User: How does a small helical binder cover a largely greasy surface without stranding the polar and charged groups scattered across it? The target is a BAR domain-containing protein from Steinernema carpocapsae, possibly just one domain of it.

The target sequence is: MRSSAKRSVSLIFPLPSPRLPLQVICPLRAWITTDFARVNKEIQRLYFDRQEAQSVAPSPSSEMASMMRTKNQLKKEINRDRVNREFDRQTEVVTAEMRKMPTILARHAKIVKSYGEVLRAYHHNASSTFKVAGAQKI

The starting minibinder, 84 residues long, is: MAEKEESAKTLKKLLKSFKKVIKKSKKSGDKDVSKNLESIRDDAEEMLSFFIAGGVDDDDDEEILETFLARAAHFALQFLELRR

Folding the sequences together gives this model.
């Protein structure tokens, strides 16, 4: 007795296909759970690389830098160049990921818009079907 | 009805925050970033317009759209902060 009332609506009106969650929401959810996690990892690496680049920036201790180049000072300059190149490279990685986002959003927005047109057509066709059925009774 | 109106309010607030991030990106002179943010804004406004017209009828779908916009705004903000 408990479940019989729940079925009567589906017998009278065919409901819209549940495919919208699969075609619209699954790609958005996949971006959130997969692409977002990847991009967030790259952003966290960018934070680390920026902090490292700031830590190796030239200090105002110019007395040692102006008087002589030592083996340790040369090692610091080489490491500073490496860190700065890594930060620049990581900046390009994050920028490239940000450039992908509008394309993904545009695709998902089109899918959502297309489903809305299908849903509006379904409601319009259901109204027209009742209208046609009423006219046929005459 | 009240749930869809409340969700549309939330999406409008997220878009308002997104427009502030776009203004910040333009002040910093990052043309590529501001182009990307404007494209995201335009697509999100289209999705909001569709949502208002009654094209999304599942609460989970609304939550995913809200999460997507909030995280896109968060990413854009983090990127702008990291360049400074």
């Amino acid at each position: 007795m408990r479940s019989s009332a729940k079925r009567s609506v589906s017998l009278i009106f065919p409901l819209p296909s549940p495919r919208l969650p699969l075609q619209v929401i699954c790609p958005l959810r996949a971006w959130i759970t997969t692409d977002f996690a990847r991009v967030n990892k790259e952003i966290q690496r960018l934070y680390f690389d920026r902090q490292e680049a700031q830590s190796v920036a030239p200090s105002p201790s110019s007395e040692m830098a102006s008087m002589m180049r030592t083996k340790n000072q040369l090692k610091k300059e080489i490491n500073r160049d490496r860190v700065n190149r890594e930060f620049d490279r990581q900046t390009e990685v994050v920028t490239a990921e940000m450039r992908k986002m509008p394309t993904i959003l545009a695709r998902h927005a089109k899918i959502v818009k297309s489903y809305g047109e299908v849903l509006r057509a379904y409601h319009h066709n259901a109204s027209s079907t009742f209208k046609v059925a009423g006219a046929q009774k005459i | 009805m009240a749930e869809k109106e409340e969700s549309a309010k939330t999406l409008k607030k997220l878009l308002k925050s997104f427009k502030k991030v776009i203004k910040k990106s333009k002040k910093s002179g990052d043309k590529d970033v501001s182009k990307n943010l404007e494209s995201i804004r335009d697509d999100a406004e289209e999705m909001l317009s569709f949502f208002i017209a009654g094209g999304v009828d599942d609460d989970d779908d609304e939550e995913i759209l809200e999460t997507f916009l909030a995280r896109a705004a968060h990413f854009a903000l983090q990127f702008l902060e990291l360049r400074r």

Model: It needs nonpolar side chains that fit the surface, and partners for the polar groups it buries. Every structure and every change in binding described here is computed, and none is measured. Each mutant is compared with the incumbent, the best design so far. At first that is the starting binder, which has no reliably predicted position on the target.

User: What does R83V do, in the binder's third helix?

Model: R83 has no contacts that can be assigned yet. The change is predicted to be harmful and is dropped. The valine version has no dependable placement either, so contacts cannot explain the result.

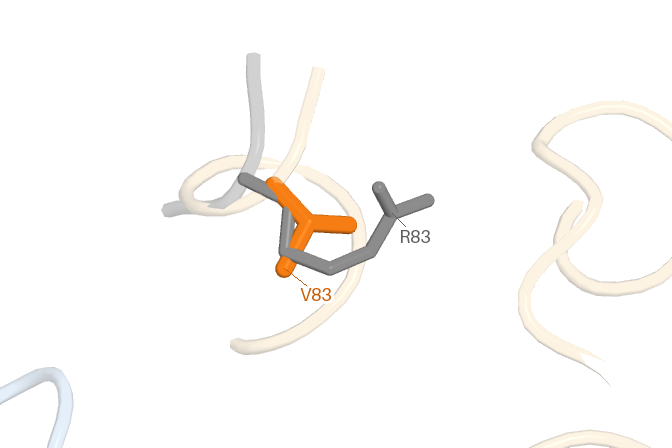
R83V, with the old binder laid onto the new pose and no target residue near enough to draw; close-ups show old side chains in gray, new ones in orange and target residues in blue. These views use one predicted model apiece and draw its polar contacts as dashes; the text counts only contacts that most of the models share.

User: And N36L/F68S, in helices 2 and 3?

Model: Neither original residue has a known partner. Predicted affinity decreases, and the placement stays uncertain. Losing a large aromatic ring may remove useful packing surface, but the two changes cannot be separated.

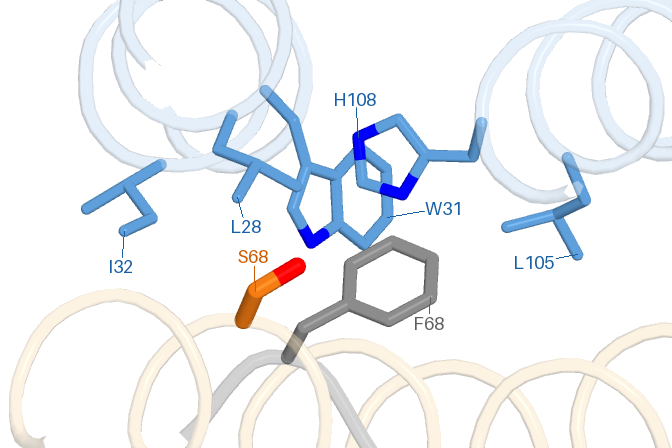
F68S with target L28, W31, I32, L105 and H108.

User: F79Y adds only a hydroxyl in helix 3. Does that register?

Model: F79 has no established contact. The change is predicted to be harmless, with no real gain, so it is not kept. The tyrosine does, however, settle against target M98.

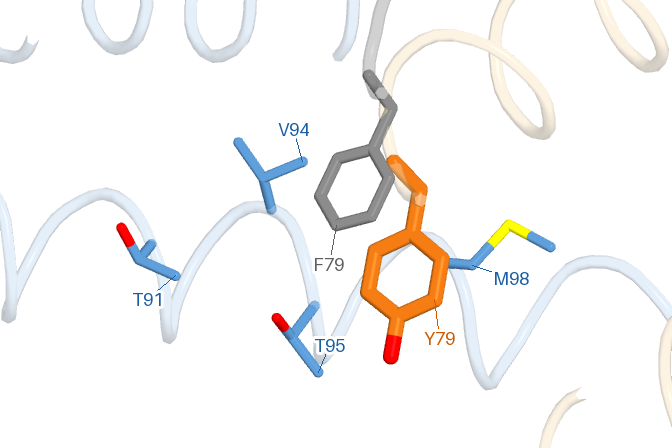
F79Y with target T91, V94, T95 and M98.

User: What about A76R, in the same helix?

Model: What A76 touches is unknown. The mutant is inferior by the score. A long, charged side chain could be hard to accommodate here, but without a trustworthy pose that is a guess.

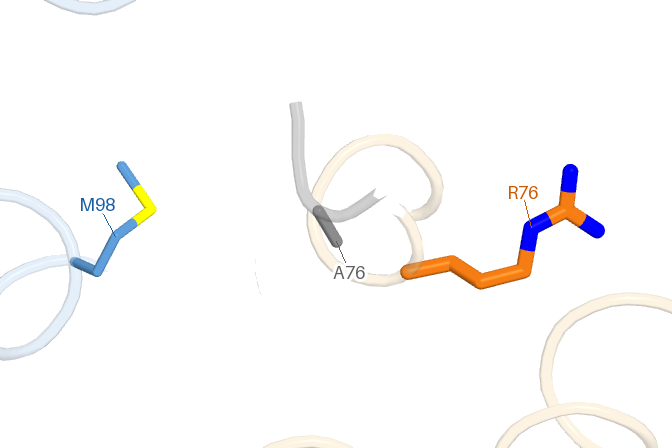
A76R with target M98.

User: How does I40Y/L82W fare, with an aromatic ring added to each of helices 2 and 3?

Model: Neither aliphatic residue can yet be located on the target. The pair is expected to reduce affinity. The extra bulk brings no defined interface, and neither ring can be singled out.

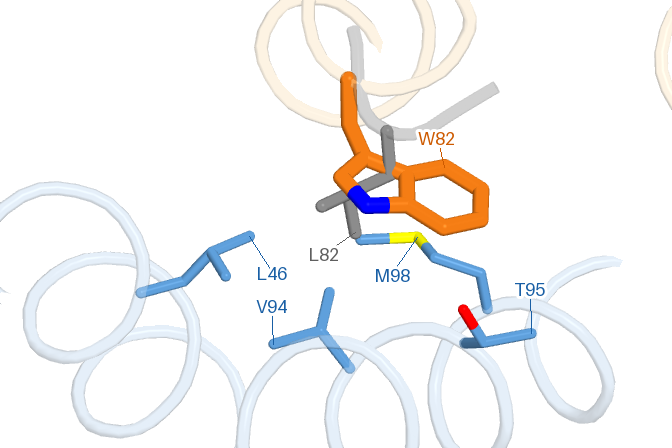
L82W, with the old binder laid onto the new pose, beside target L46, V94, T95 and M98.

User: And A44V, in helix 2?

Model: A44 also lacks an identifiable partner. Valine is predicted to destabilize the complex, whose geometry remains unresolved. Its branched side chain suits helices less well than alanine, which may contribute.

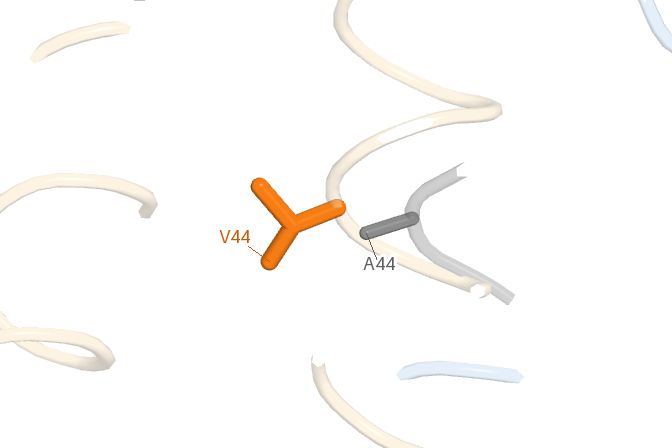
A44V, with no target residue close enough to be drawn.

User: What happens with N36L/F75L?

Model: The incumbent is still the starting design, so N36 and F75 have no assigned contacts. Predicted affinity increases, and this mutant becomes the incumbent. The binder now takes a defined position, with L36 against target M101 and L75, in helix 3, among W31, F36, V39 and I43. Leucine plausibly fits that hydrophobic cluster better than a rigid ring. N36L also appeared in an unfavorable pair, but neither change is tested alone, so they share the credit.

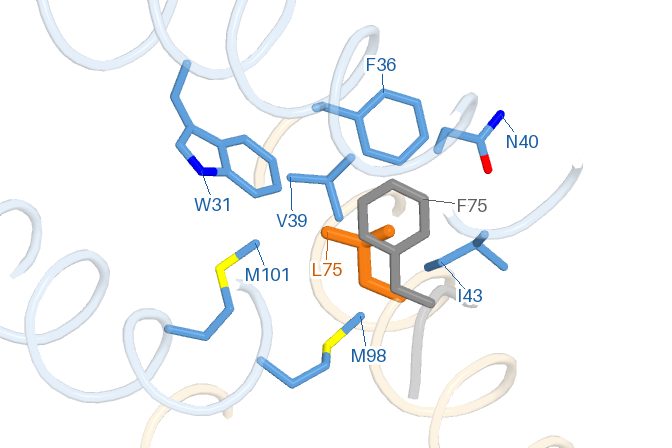
F75L with target W31, F36, V39, N40, I43, M98 and M101.

User: What does D57L/D61K do?

Model: D57, in a binder loop, has no lasting target contact, while D61, early in helix 3, rests on target L20. The predicted effect is neutral, and both aspartates stay. L57 finds no partner, and K61 lies against I25. One peripheral contact seems simply to replace another.

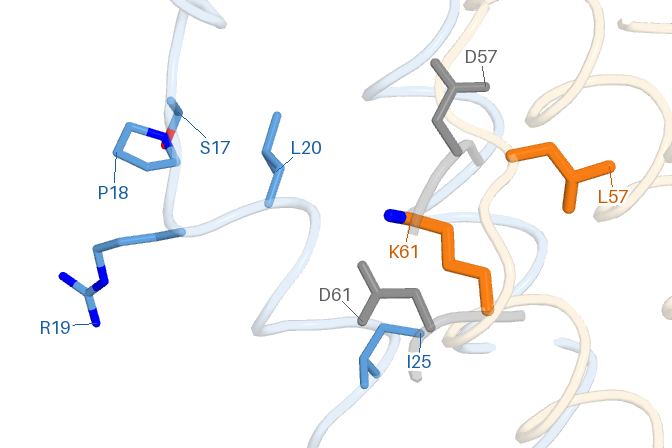
D57L and D61K with target S17, P18, R19, L20 and I25.

User: And R71A/E81L, both in helix 3?

Model: R71 lies across target W31, I32 and F36 and hydrogen-bonds to the I32 backbone. E81 only grazes Y47 and R50. The pair is predicted to be harmful, and the binder loses its defined position. Alanine can supply neither arginine's long packing surface nor its hydrogen bond, a likely cause, although E81L may also contribute.

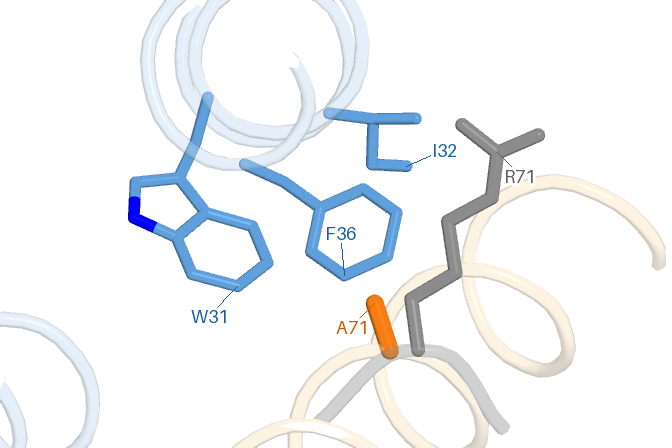
R71A with target W31, I32 and F36.

User: What about M47F/G54I, in helix 2?

Model: M47 touches target V112, and G54 just brushes L119. This mutant is predicted to stabilize the complex greatly and becomes the incumbent. F47 reaches L28, H108, A109 and V112, while I54 meets V112. Binder F50 shifts from G116 to A109 and K113, L65 picks up L20, and D43 leaves A109. The larger nonpolar side chains probably fill space along the target helix, and replacing glycine may steady the binder's own helix. Their separate contributions are unknown.

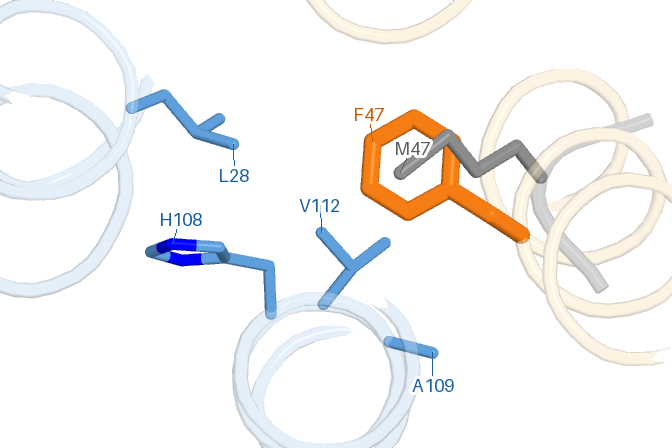
M47F, with the old binder laid onto the new pose, beside target L28, H108, A109 and V112.

User: How does D60T/I64M compare, near the start of helix 3?

Model: D60 makes no persistent contact, and I64 sits on target I25 and L28. Predicted affinity decreases sharply. T60 still has no partner, M64 touches I25, R29 and I32 instead, and the distant hydrogen bond from binder R83 to target T95 disappears. The flexible methionine may seat the helix differently, or losing aspartate may weaken the helix's first turn.

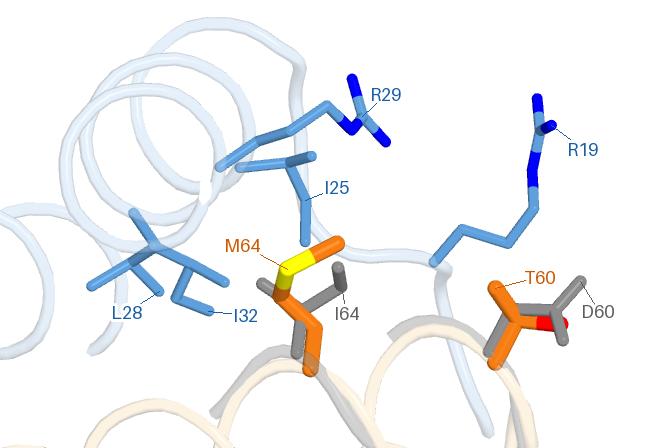
D60T and I64M with target R19, I25, L28, R29 and I32.

User: What does F79Y do in this background?

Model: F79 now lies against target V94, T95 and M98. The change is expected to enhance affinity and is carried forward. Y79 keeps those contacts and adds a hydrogen bond to T95, although binder I64 loses touch with L28. The hydroxyl likely pays off once the rest of the interface holds the ring in place, which would explain why it made no difference earlier.

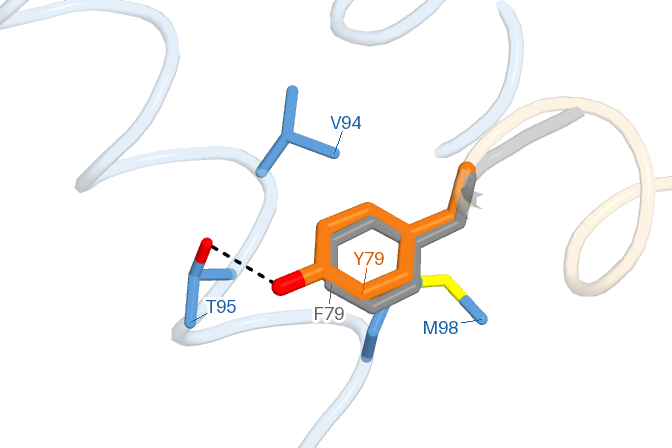
F79Y with target V94, T95 and M98.

User: And S7A/D60E?

Model: S7, in helix 1, has no regular contact with the target, and D60 only skims target R19. The score is essentially unchanged, so the incumbent stays. A7 remains uninvolved, while the longer E60 forms a salt bridge with R19. An exposed ion pair may gain little over the hydration it replaces.

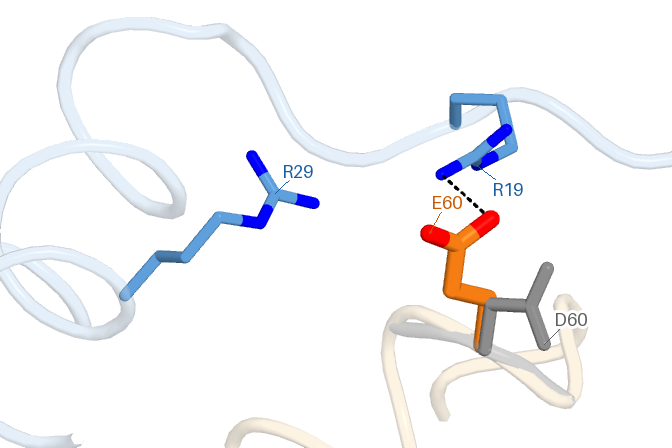
D60E with target R19 and R29.

User: What about F68S/A72P, in the middle of helix 3?

Model: F68 nestles among target L28, W31, I32, I104, L105 and H108, while A72 lightly touches W31, M101 and L105. The mutant is far inferior by the score. S68 hardly reaches the ring's former partners, although P72 contacts W31 and M101. Binder I64 regains L28, but F47 and L65 lose it, and R71 loses its backbone hydrogen bond. An emptied hydrophobic pocket and a proline-distorted helix are both plausible causes.

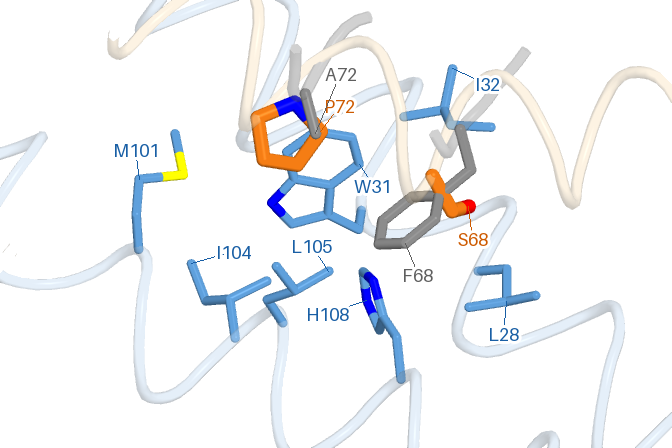
F68S and A72P with target L28, W31, I32, M101, I104, L105 and H108.

User: How does R71M/R83N fare?

Model: R71 retains its contacts with target W31, I32 and F36 and its bond to the I32 backbone. R83 leans on T91 and hydrogen-bonds to T95. The pair is predicted to destabilize the complex severely. M71 preserves the packing without the hydrogen bond, and N83 falls out of contact. Binder I54 also loses Y115, and new contacts from I64 to L28 and Q78 to Y47 do not compensate. Arginine's combination of reach and a polar tip seems to matter at one or both positions.

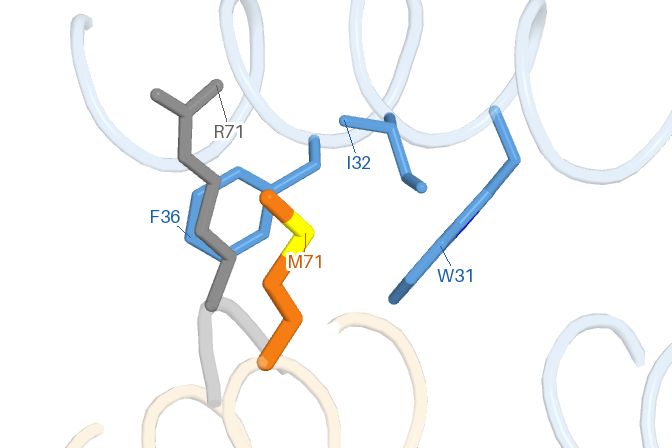
R71M with target W31, I32 and F36.

User: F68Y/Y79F moves a hydroxyl from one ring to the other. What follows?

Model: F68 occupies its pocket between target W31 and L105, and Y79 hydrogen-bonds to T95. The exchange is expected to reduce affinity. Y68 bonds to H108 but loses I104, while F79 keeps its packing without the T95 bond. Small contacts shift elsewhere, including the loss of binder R83 from T91. Undoing the favorable F79Y could account for the decline, so Y68 itself is not shown to be harmful.

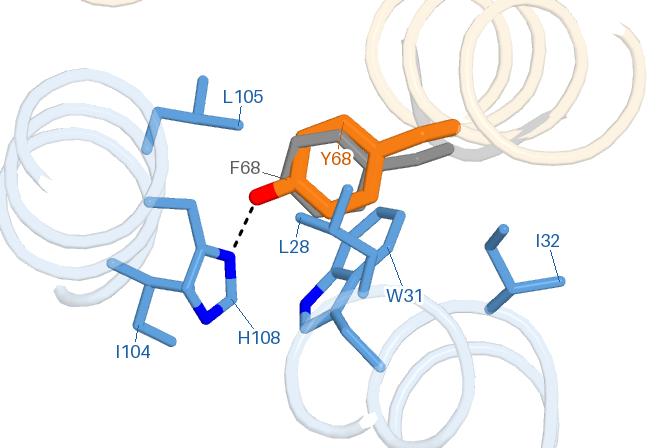
F68Y with target L28, W31, I32, I104, L105 and H108.

User: And Q78E, also in helix 3?

Model: Q78 rests on target I43 and Y47. The change is predicted to be harmless but no better, and is not kept. E78 holds both contacts and hydrogen-bonds to Y47, while binder I64 regains L28. The cost of partly burying a charge may cancel the new bond.

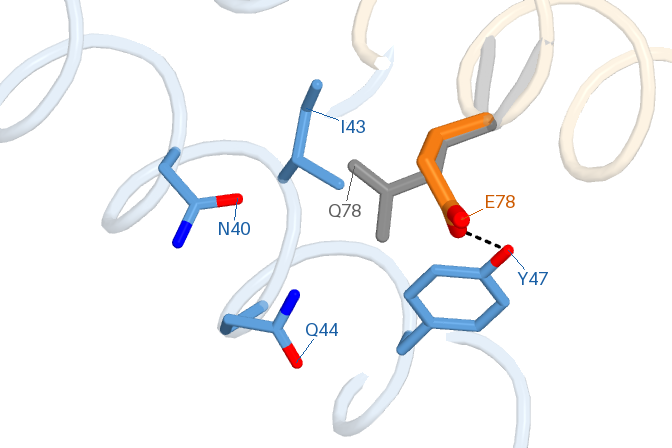
Q78E with target N40, I43, Q44 and Y47.

User: Which design is best overall?

Model: The incumbent carrying N36L/M47F/G54I/F75L/F79Y. It is far superior to the start by the score, and its interface is predicted with confidence.

Its sequence is: MAEKEESAKTLKKLLKSFKKVIKKSKKSGDKDVSKLLESIRDDAEEFLSFFIAIGVDDDDDEEILETFLARAAHLALQYLELRR

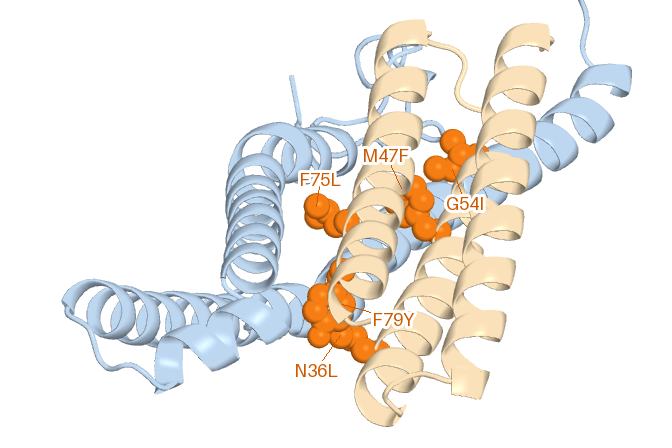
The final complex, with the target in pale blue, the binder in pale orange and side chains that differ from the start as orange spheres.

User: What does this target want from a binder?

Model: The predictions favor a continuous hydrophobic face built from helices 2 and 3. At its center, binder position 68 suits an aromatic ring against target L28, W31, I32 and L105, and position 75 suits leucine near F36, V39 and I43. Along helix 2, they favor leucine at 36 beside target M98 and P102, phenylalanine at 47 beside H108 and V112, and isoleucine at 54 beside Y115. The evidence at these positions comes from paired changes.

Around that face, the predictions favor side chains that both pack and hydrogen-bond. Binder Y79, reaching target T95, has the clearest support, followed by R71 at the I32 backbone and R83 at T95. Binder D58 and D61 pair with target R19, and E81 with R50, but adding further polar contacts at 60 or 78 brings no predicted gain.

The predictions argue against shortening the arginines at 71 and 83, and against arginine at 76 or valine at 44. From paired changes only, they also caution against shrinking F68, putting proline in helix 3, or replacing D60 and I64 with threonine and methionine.